# Side-chain replacements in a minibinder against an MmcQ-like protein

The site on this MmcQ-like protein from Bacillota is built largely from loops, where aromatic and aliphatic side chains lie among charges and exposed backbone. A binder must cover nonpolar surface without stranding polar groups that would otherwise bond to water.

Target sequence: MLELRQYCLDKKGAAEDFPFGEDIHVMKVGGKMFALLATGENGLQISLKCEPDLAETLRFQYQAIKPGYHLNKRHWNTVEVDGTVPEQELLSQIDLSYHLVFKGLPKAKQQLIHS

Starting 84-residue binder: SDKEEIELYKILLEAIRDLAGGKIDDAKKKLKQAEKLAKKYGLDDIFEEVSASINMLAGRKDKELIEKYEKELEEIYDKLKKSQ

Predicted structure:
């Protein structure tokens, strides 16, 4: 069974926080969110940062990928984990989100995390 | 600049205070004002992070979490003002 929570936490410098309650898992690197895991009306959901053009392409390609709930819809998608998005694609989107957030951190913080 | 960040955080703090007082429409209006200001000053990253948190908290309606975030924003605002 794929454990998306654990995949996120295995990223270097990843930490879990609950700023919106125990049922919403916020995954952070350098204090910045790169993934939000929650259970919605249609099951498990994961919200991930993405480049705007790719985010729009993914929404067109996959019905289960929606503009980020409560988030900047240019840079965030919410993926409904319903089996229609292949596992490799979902893990790739997590990797991308982590990378984008990490690269936005101050250089000193990047060095501390990956030193 | 610190002056620009202070102006942005002031509006965002007012928005979370409106939410804490149950004034959801007032909070939304202030978030729209904050968005325009953030774009003008090149502070979109601050706006995106704080507005996402306020929107998430609005959906939760947990007064304790709202007040905790209000305090966090207030501390940031106060520190920025003192560094002038």
């Amino acid at each position: 069974m794929l454990e998306l929570r654990q995949y996120c936490l295995d990223k270097k410098g990843a930490a879990e926080d609950f700023p919106f309650g125990e049922d919403i898992h916020v995954m952070k690197v350098g204090g910045k969110m790169f993934a939000l895991l929650a259970t919605g009306e249609n099951g498990l959901q994961i919200s991930l940062k993405c480049e705007p053009d790719l985010a729009e392409t993914l929404r067109f390609q996959y019905q289960a990928i929606k503009p980020g709930y409560h988030l900047n819809k240019r840079h965030w998608n919410t993926v409904e984990v319903d089996g229609t998005v292949p596992e490799q694609e979902l893990l790739s989107q997590i990797d991308l989100s982590y990378h984008l957030v990490f690269k936005g951190l101050p250089k000193a913080k990047q060095q501390l995390i990956h030193s | 600049s610190d002056k620009e960040e202070i102006e942005l955080y002031k509006i965002l703090l007012e928005a979370i205070r409106d939410l804490a007082g149950g004034k959801i429409d007032d909070a939304k209006k202030k978030l729209k004002q904050a968005e325009k200001l953030a774009k003008k000053y090149g502070l979109d990253d601050i706006f995106e992070e704080v507005s996402a948190s306020i929107n998430m908290l609005a959906g939760r309606k947990d007064k304790e979490l709202i007040e905790k975030y209000e305090k966090e924003l207030e501390e940031i605002y106060d520190k920025l003002k003192k560094s002038q």

All structures and binding outcomes here are computational estimates, and none has been measured.

Initially, binder Ser53, Met56 and Leu57 in helix 3 and Leu65 in helix 4 gather around target Phe20. Binder Glu49 and Arg60 form salt bridges to target Lys32 and Asp23, respectively, and binder Glu48 hydrogen-bonds to target Asn72. Each candidate makes replacements in the parent, the best binder so far, and is compared with it.

## p.Glu49Trp and p.Leu65Ile

If these replacements are made, binding is predicted to suffer. In the parent, Glu49 pairs with target Lys32 and Leu65 rests against target Phe20. Tryptophan cannot supply that salt bridge, but the candidate cannot be placed reliably, so the cause is uncertain. The parent stays.

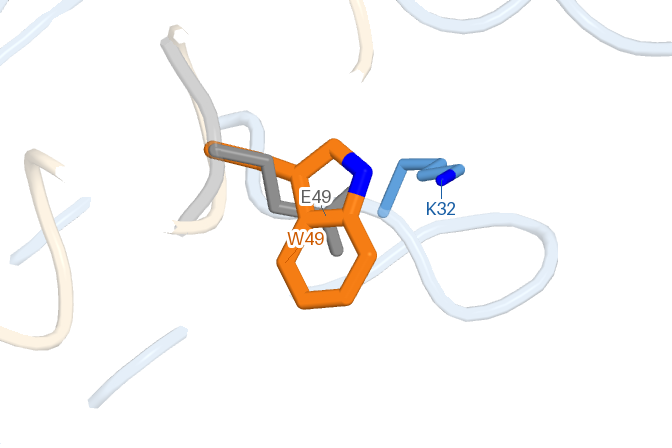
p.Glu49Trp is overlaid on the parent's pose near target Lys32, with the old side chain gray, the new one orange and the target blue. Here and below, any dashes link polar atoms that lie close in one sampled model; some don't hold up in repeat predictions, and the text doesn't count them.

## p.Met56Gln and p.Leu65Gln

The expected effect of this pair is weaker binding. The parent's Met56 lies against target Phe20, Ile24, Leu36 and His70, while its Leu65 also meets Phe20. Polar amides plausibly suit this mostly nonpolar patch less well, although no dependable pose confirms it. Neither is kept.

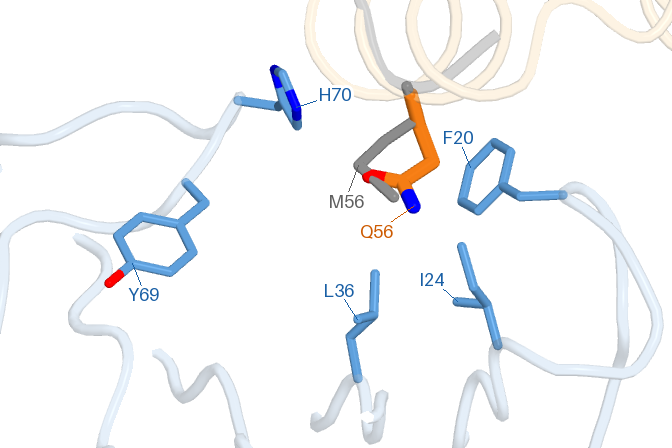
p.Met56Gln is overlaid on the parent's pose among target Phe20, Ile24, Leu36 and His70.

## p.Asn55Thr and p.Met56Leu

With these helix 3 replacements, modelled binding comes out weaker than the parent's. Binder Asn55 only grazes target His70, whereas Met56 is central to the interface. Branched leucine may fit poorly, or threonine may destabilize the helix; the candidate's placement is too uncertain to tell. Both are dropped.

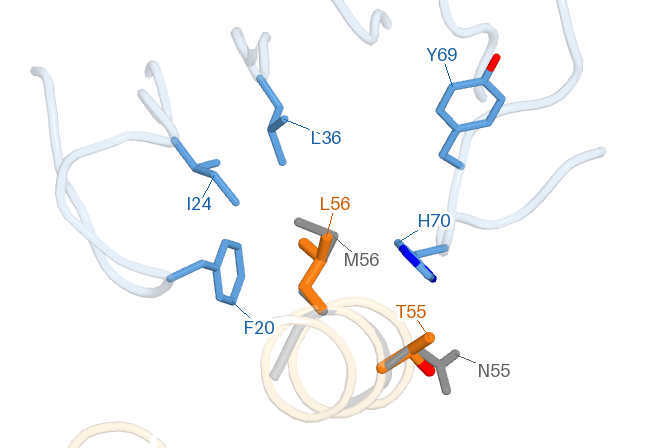
p.Asn55Thr and p.Met56Leu are overlaid on the parent's pose near target Phe20, Leu36 and His70.

## p.Ala52Gln and p.Leu57Arg

In summary, this pair is predicted to be about neutral. Binder Ala52 scarcely reaches the target, while Gln52 contacts target Leu71 and hydrogen-bonds to Trp76 and the Asn72 backbone. Binder Arg57 meets target Phe20, as leucine does. However, binder Glu48 trades target Asn72 for Trp76, and binder Ser53 leaves target Phe20, so gains and losses may cancel. The parent stays.

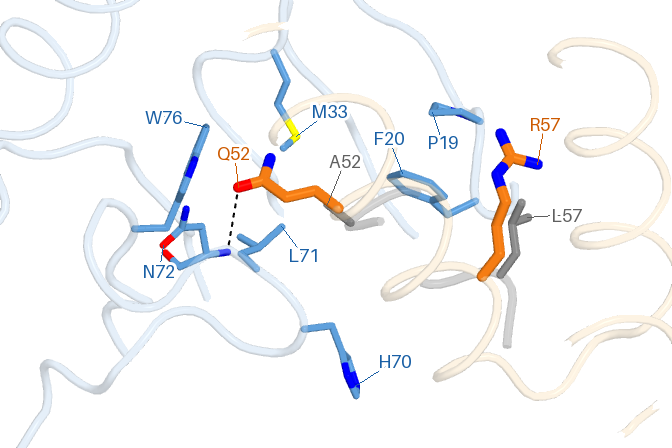
p.Ala52Gln and p.Leu57Arg appear with target Phe20, Leu71, Asn72 and Trp76.

## p.Leu65Lys

If this replacement is made, binding is expected to weaken. Binder Leu65 leans on target Phe20, but lysine only skims the neighboring Phe18, Pro19 and Gly21. Lost nonpolar contact with the ring is the likely cost, and leucine is retained.

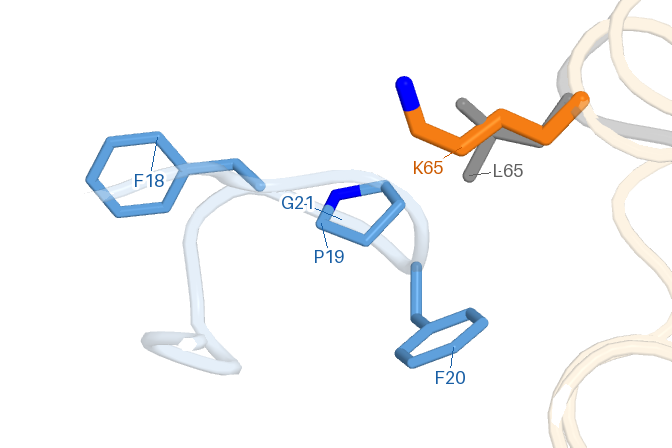
p.Leu65Lys appears beside target Phe18, Pro19, Phe20 and Gly21.

## p.Ala52Asn

The predicted effect of this replacement is much stronger binding. Unlike alanine, binder Asn52 settles against target Leu71 and hydrogen-bonds to the Asn72 backbone. Binder Glu48 exchanges its hydrogen bond to target Asn72 for one to Trp76 and gains a salt bridge to target Lys49, while binder Met56 reaches target Leu71. The short amide appears to satisfy the loop backbone at a spacing that also suits its neighbors. This candidate becomes the parent.

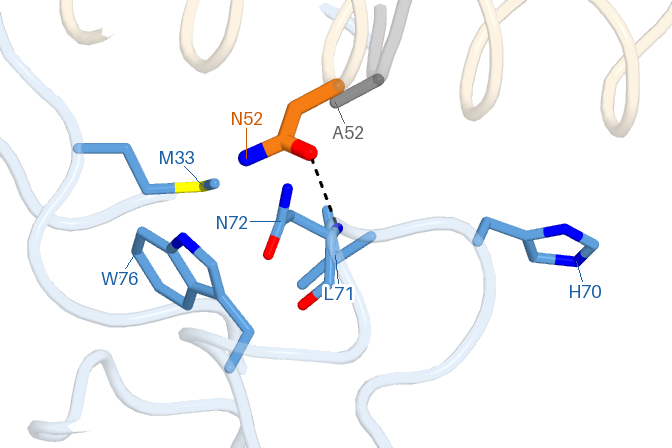
p.Ala52Asn appears with target Leu71, Asn72 and Trp76.

## p.Glu49Gln and p.Met56Trp

With this pair, computed binding comes out far weaker than the parent's. Binder Gln49 loses the salt bridge to target Lys32. Binder Trp56 keeps target Phe20 and Leu36 but exchanges His70 and Leu71 for Ile24 and Tyr69. The binder shifts, and its Arg60 leaves target Ile24. Lost charge and added bulk may both contribute, and neither replacement is kept.

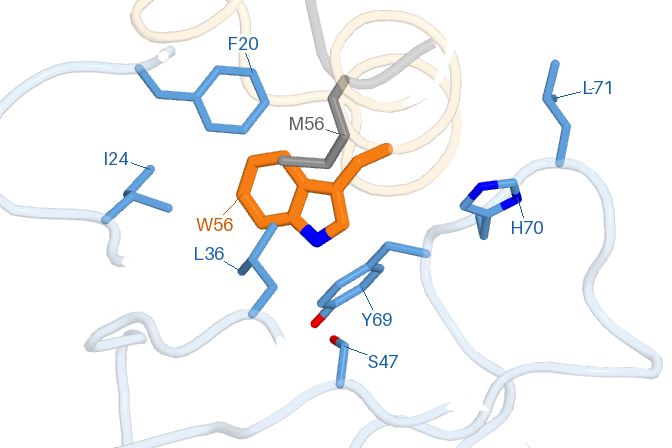
p.Met56Trp appears among target Phe20, Ile24, Leu36, Tyr69, His70 and Leu71.

## p.Glu48Ile and p.Glu49Gln

Overall, this pair is a large predicted setback. The parent's Glu48 and Glu49 pair with target Lys49 and Lys32, respectively. Without them the binder sits differently, with Ile48 against target Leu71 and Trp76, and Gln49 against target Phe20, Val26 and Met33. The acids may therefore help orient helix 3. The parent stays.

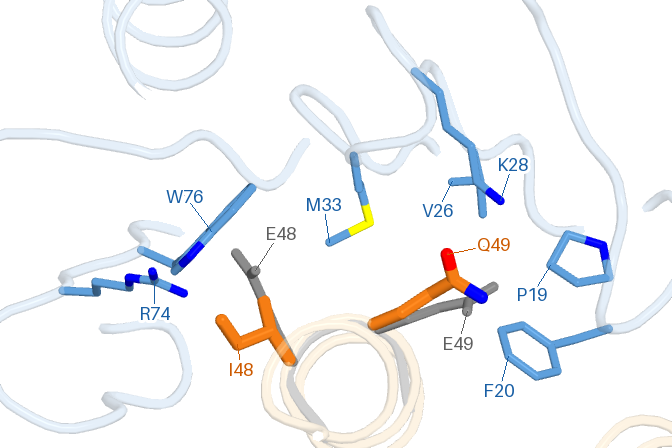
p.Glu48Ile and p.Glu49Gln appear near target Phe20, Val26, Met33 and Trp76, with the parent overlaid on the new pose.

## p.Glu49Asp and p.Arg60Asn

If these replacements are made, predicted binding is essentially untouched. Binder Asp49 preserves the salt bridge to target Lys32. Binder Asn60 keeps the hydrogen bond to the target Phe20 backbone but loses Asp23 and Ile24, while binder Glu48 gains a hydrogen bond to target His75. The arginine's salt bridge seems dispensable, or its loss is offset. Neither replacement is adopted.

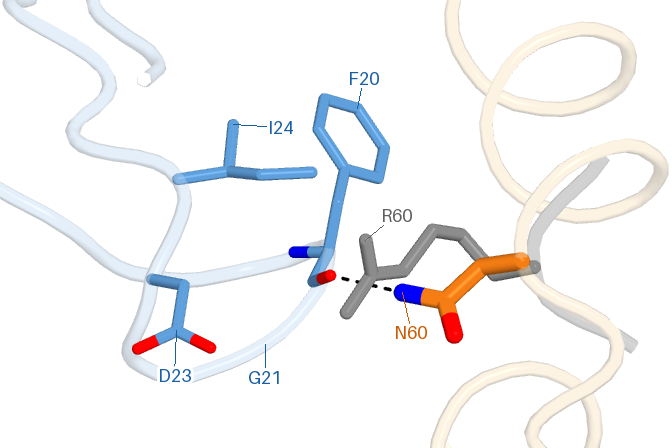
p.Arg60Asn appears with target Phe20, Asp23 and Ile24.

## p.Val50Ala and p.Gly59Ala

The expected effect of this helix 3 pair is stronger binding. Binder position 50 has no consistent target contact in either form. At binder position 59, alanine adds a methyl group against target His70, which glycine does not engage. Alanine also favors helices more than glycine or valine does, so either replacement could contribute. Both are carried forward.

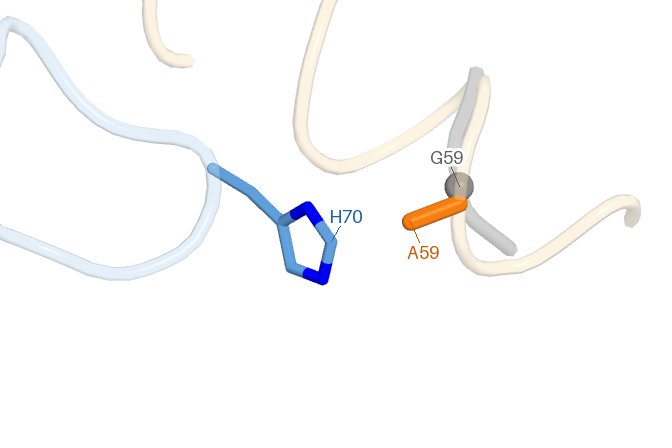
p.Gly59Ala appears beside target His70.

## p.Ala59Gln and p.Arg60Val

With this pair, modelled binding comes out about equal to the parent's. Binder Gln59 maintains the contact with target His70. Binder Val60 merely brushes target Phe20 and Ile24, giving up the backbone hydrogen bond and the Asp23 salt bridge. Arginine again seems to contribute less than its contacts suggest, unless glutamine compensates. The parent stays.

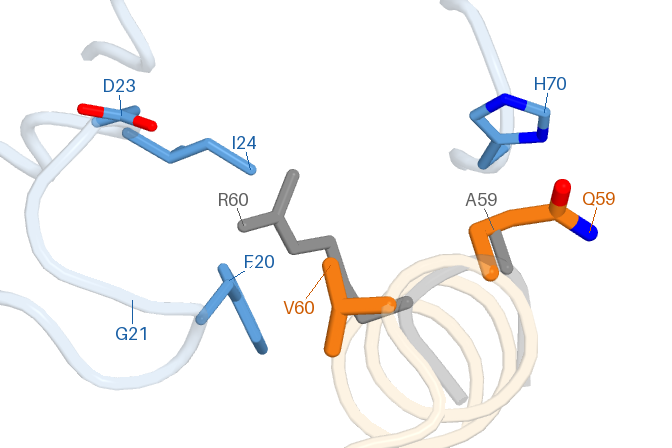
p.Ala59Gln and p.Arg60Val appear with target Phe20, Asp23, Ile24 and His70.

## p.Glu49Ser and p.Asn52Leu

Taken together, these replacements are a large predicted setback. Binder Ser49 loses target Lys32. Binder Leu52 touches target Phe20, Met33, Leu36 and Leu71, but its side chain cannot hydrogen-bond to Asn72. Binder Glu48 bonds to target Asn72 instead of Lys49 and Trp76. Added nonpolar contact apparently fails to repay the disrupted polar network, and both replacements are dropped.

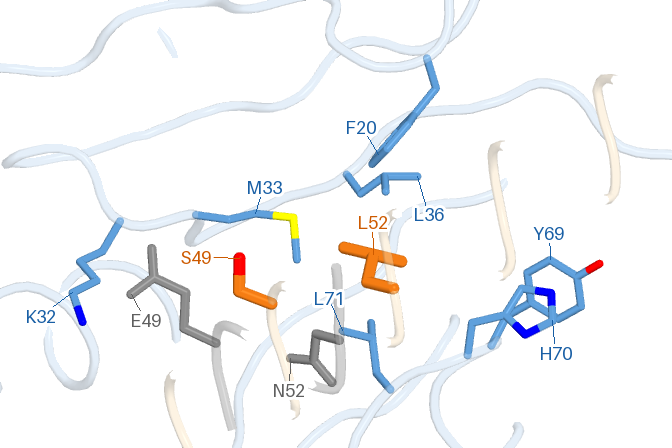
p.Glu49Ser and p.Asn52Leu appear with target Phe20, Lys32, Met33, Leu36 and Leu71.

## p.Ser53Val and p.Leu65Tyr

If these replacements are made, binding is predicted to improve. Binder Val53 keeps target Phe20 and adds Met33, while binder Tyr65 extends across target Pro19 and Phe20 to Gly21. Binder Glu49 loses its salt bridge but now contacts target Met33 and hydrogen-bonds to its backbone, and binder Met56 leaves target Leu36. Fuller coverage around target Phe20 plausibly outweighs the losses, though neither replacement can be credited alone. This candidate becomes the parent.

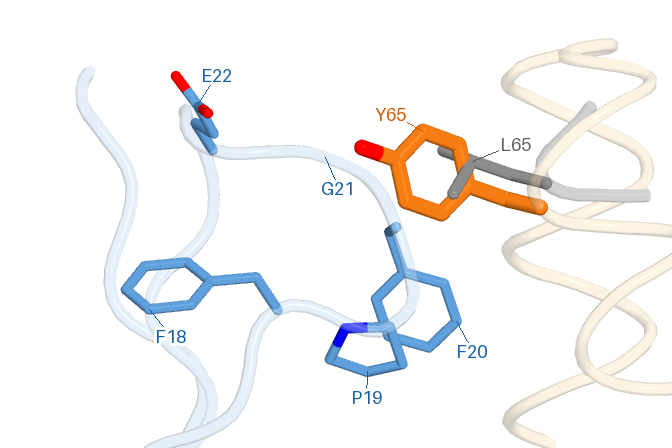
p.Leu65Tyr appears beside target Pro19, Phe20 and Gly21.

## p.Met56Ile and p.Glu64Lys

The expected effect of this pair is binding that is neither stronger nor weaker. Binder Ile56 meets target Phe20, His70 and Leu71 just as methionine does, suggesting an adequate nonpolar substitute. Binder position 64, in helix 4, makes no lasting target contact with either charge. The parent stays.

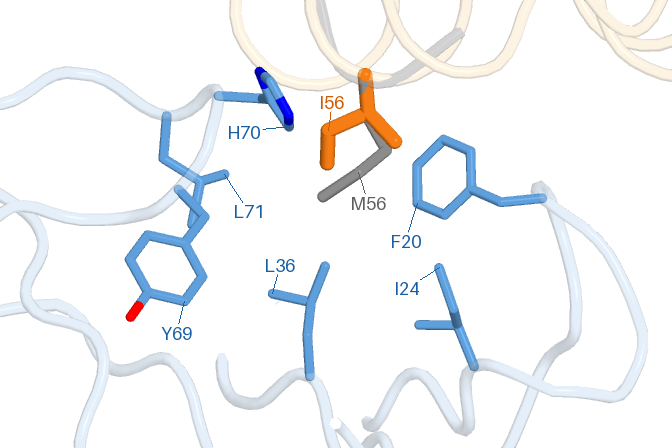
p.Met56Ile appears among target Phe20, His70 and Leu71.

## p.Asp45Glu and p.Glu49Gly

With this helix 3 pair, computed binding comes out far weaker than the parent's. Binder Glu45 reaches target Lys32, which aspartate only grazes, but binder Gly49 surrenders the contacts with target Lys32 and Met33. The binder shifts, separating its Val53 from target Met33 and breaking its Glu48 hydrogen bond to target His75. Glycine may both remove an anchor and loosen the helix, although its effect is not isolated. Both are dropped.

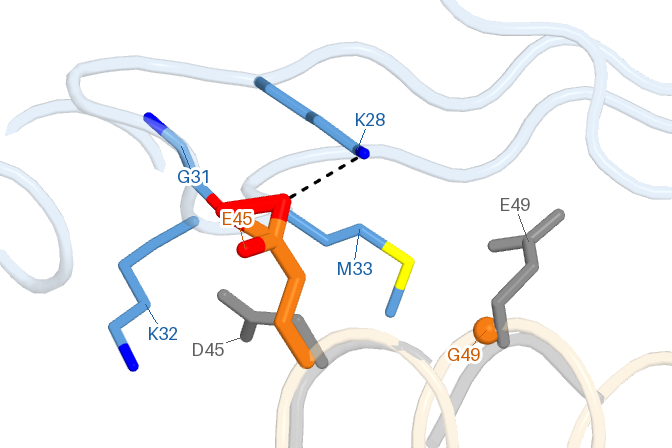
p.Asp45Glu and p.Glu49Gly appear near target Lys32 and Met33, with the parent overlaid on the new pose.

## p.Asn52Ser

In short, this replacement is a large predicted setback. Binder Ser52 makes only glancing contacts, losing asparagine's fit against target Leu71 and its hydrogen bond to the Asn72 backbone. Binder Glu48 also loses its bond to target His75. Serine is polar but probably too short, and asparagine is retained.

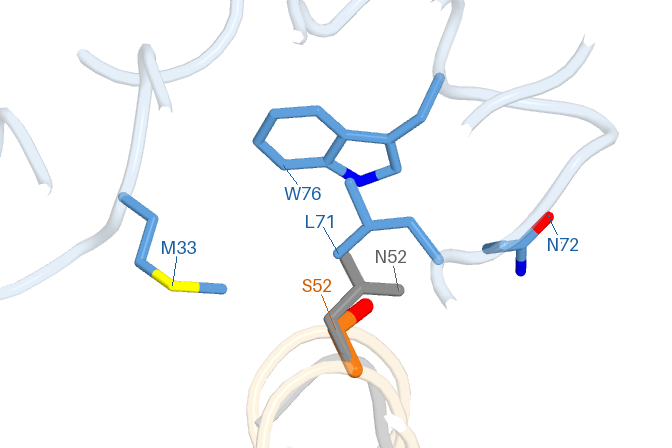
p.Asn52Ser appears with target Met33, Leu71, Asn72 and Trp76.

## p.Met56His

If this replacement is made, binding is expected to be severely compromised. Binder His56 keeps methionine's contacts with target Phe20 and His70 but loses Leu71. That change alone hardly explains so large a drop; burying a rigid, polar ring without hydrogen-bond partners may add to the cost. The parent stays.

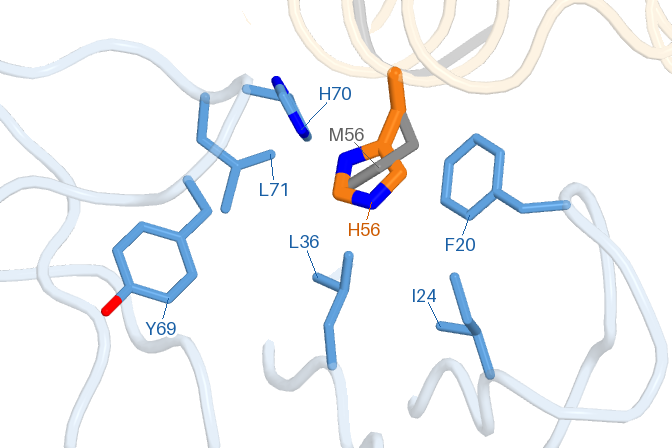
p.Met56His appears among target Phe20, His70 and Leu71.

## Combined p.Val50Ala, p.Ala52Asn, p.Ser53Val, p.Gly59Ala and p.Leu65Tyr

The best design carries these five replacements. Its interface is modelled with confidence, and its predicted binding is far better than that of the starting binder.

Final sequence: SDKEEIELYKILLEAIRDLAGGKIDDAKKKLKQAEKLAKKYGLDDIFEEASNVINMLAARKDKEYIEKYEKELEEIYDKLKKSQ

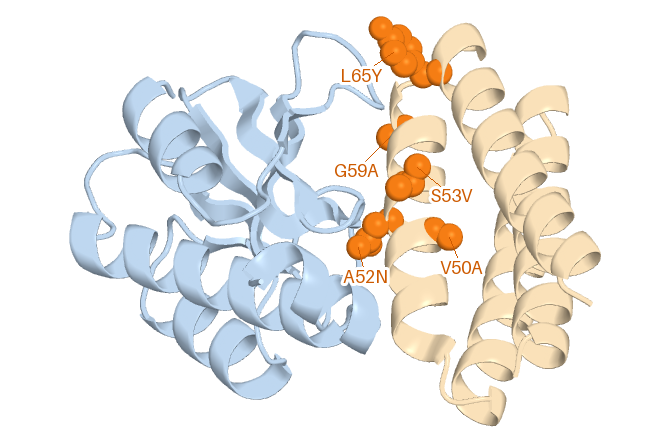
The final complex shows the target in pale blue and the binder in pale orange, with side chains that differ from the start as orange spheres.

## What the predictions favor

The predictions favor a helix with a polar anchor beside a nonpolar patch. The clearest preference is asparagine at binder position 52, which reaches the target Asn72 backbone. Alanine and serine fare much worse, as does leucine in a paired replacement. Glutamine, also paired, makes the backbone bond without a net gain.

Acidic side chains are favored at binder positions 48 and 49, although all the evidence comes from pairs. Glu48 engages target Lys49, His75 and Trp76, and Glu49 engages target Lys32 and Met33. Aspartate is tolerated at binder position 49, and every candidate lacking an acid there fares worse, yet the salt bridge itself is absent from the best design.

Around target Phe20, the predictions favor methionine or isoleucine at binder position 56, with Val53 and Tyr65 together widening the coverage. Binder Ala59, introduced with Ala50, adds contact with target His70. Binder positions 57, 60 and 64 appear more permissive.

The replacements to avoid are histidine at binder position 56, lysine at 65, and those that strip the acids or the amide from 48, 49 and 52. Glutamine, tryptophan and even leucine at 56 also occur in poorer candidates, which suggests that shape matters there alongside nonpolar character.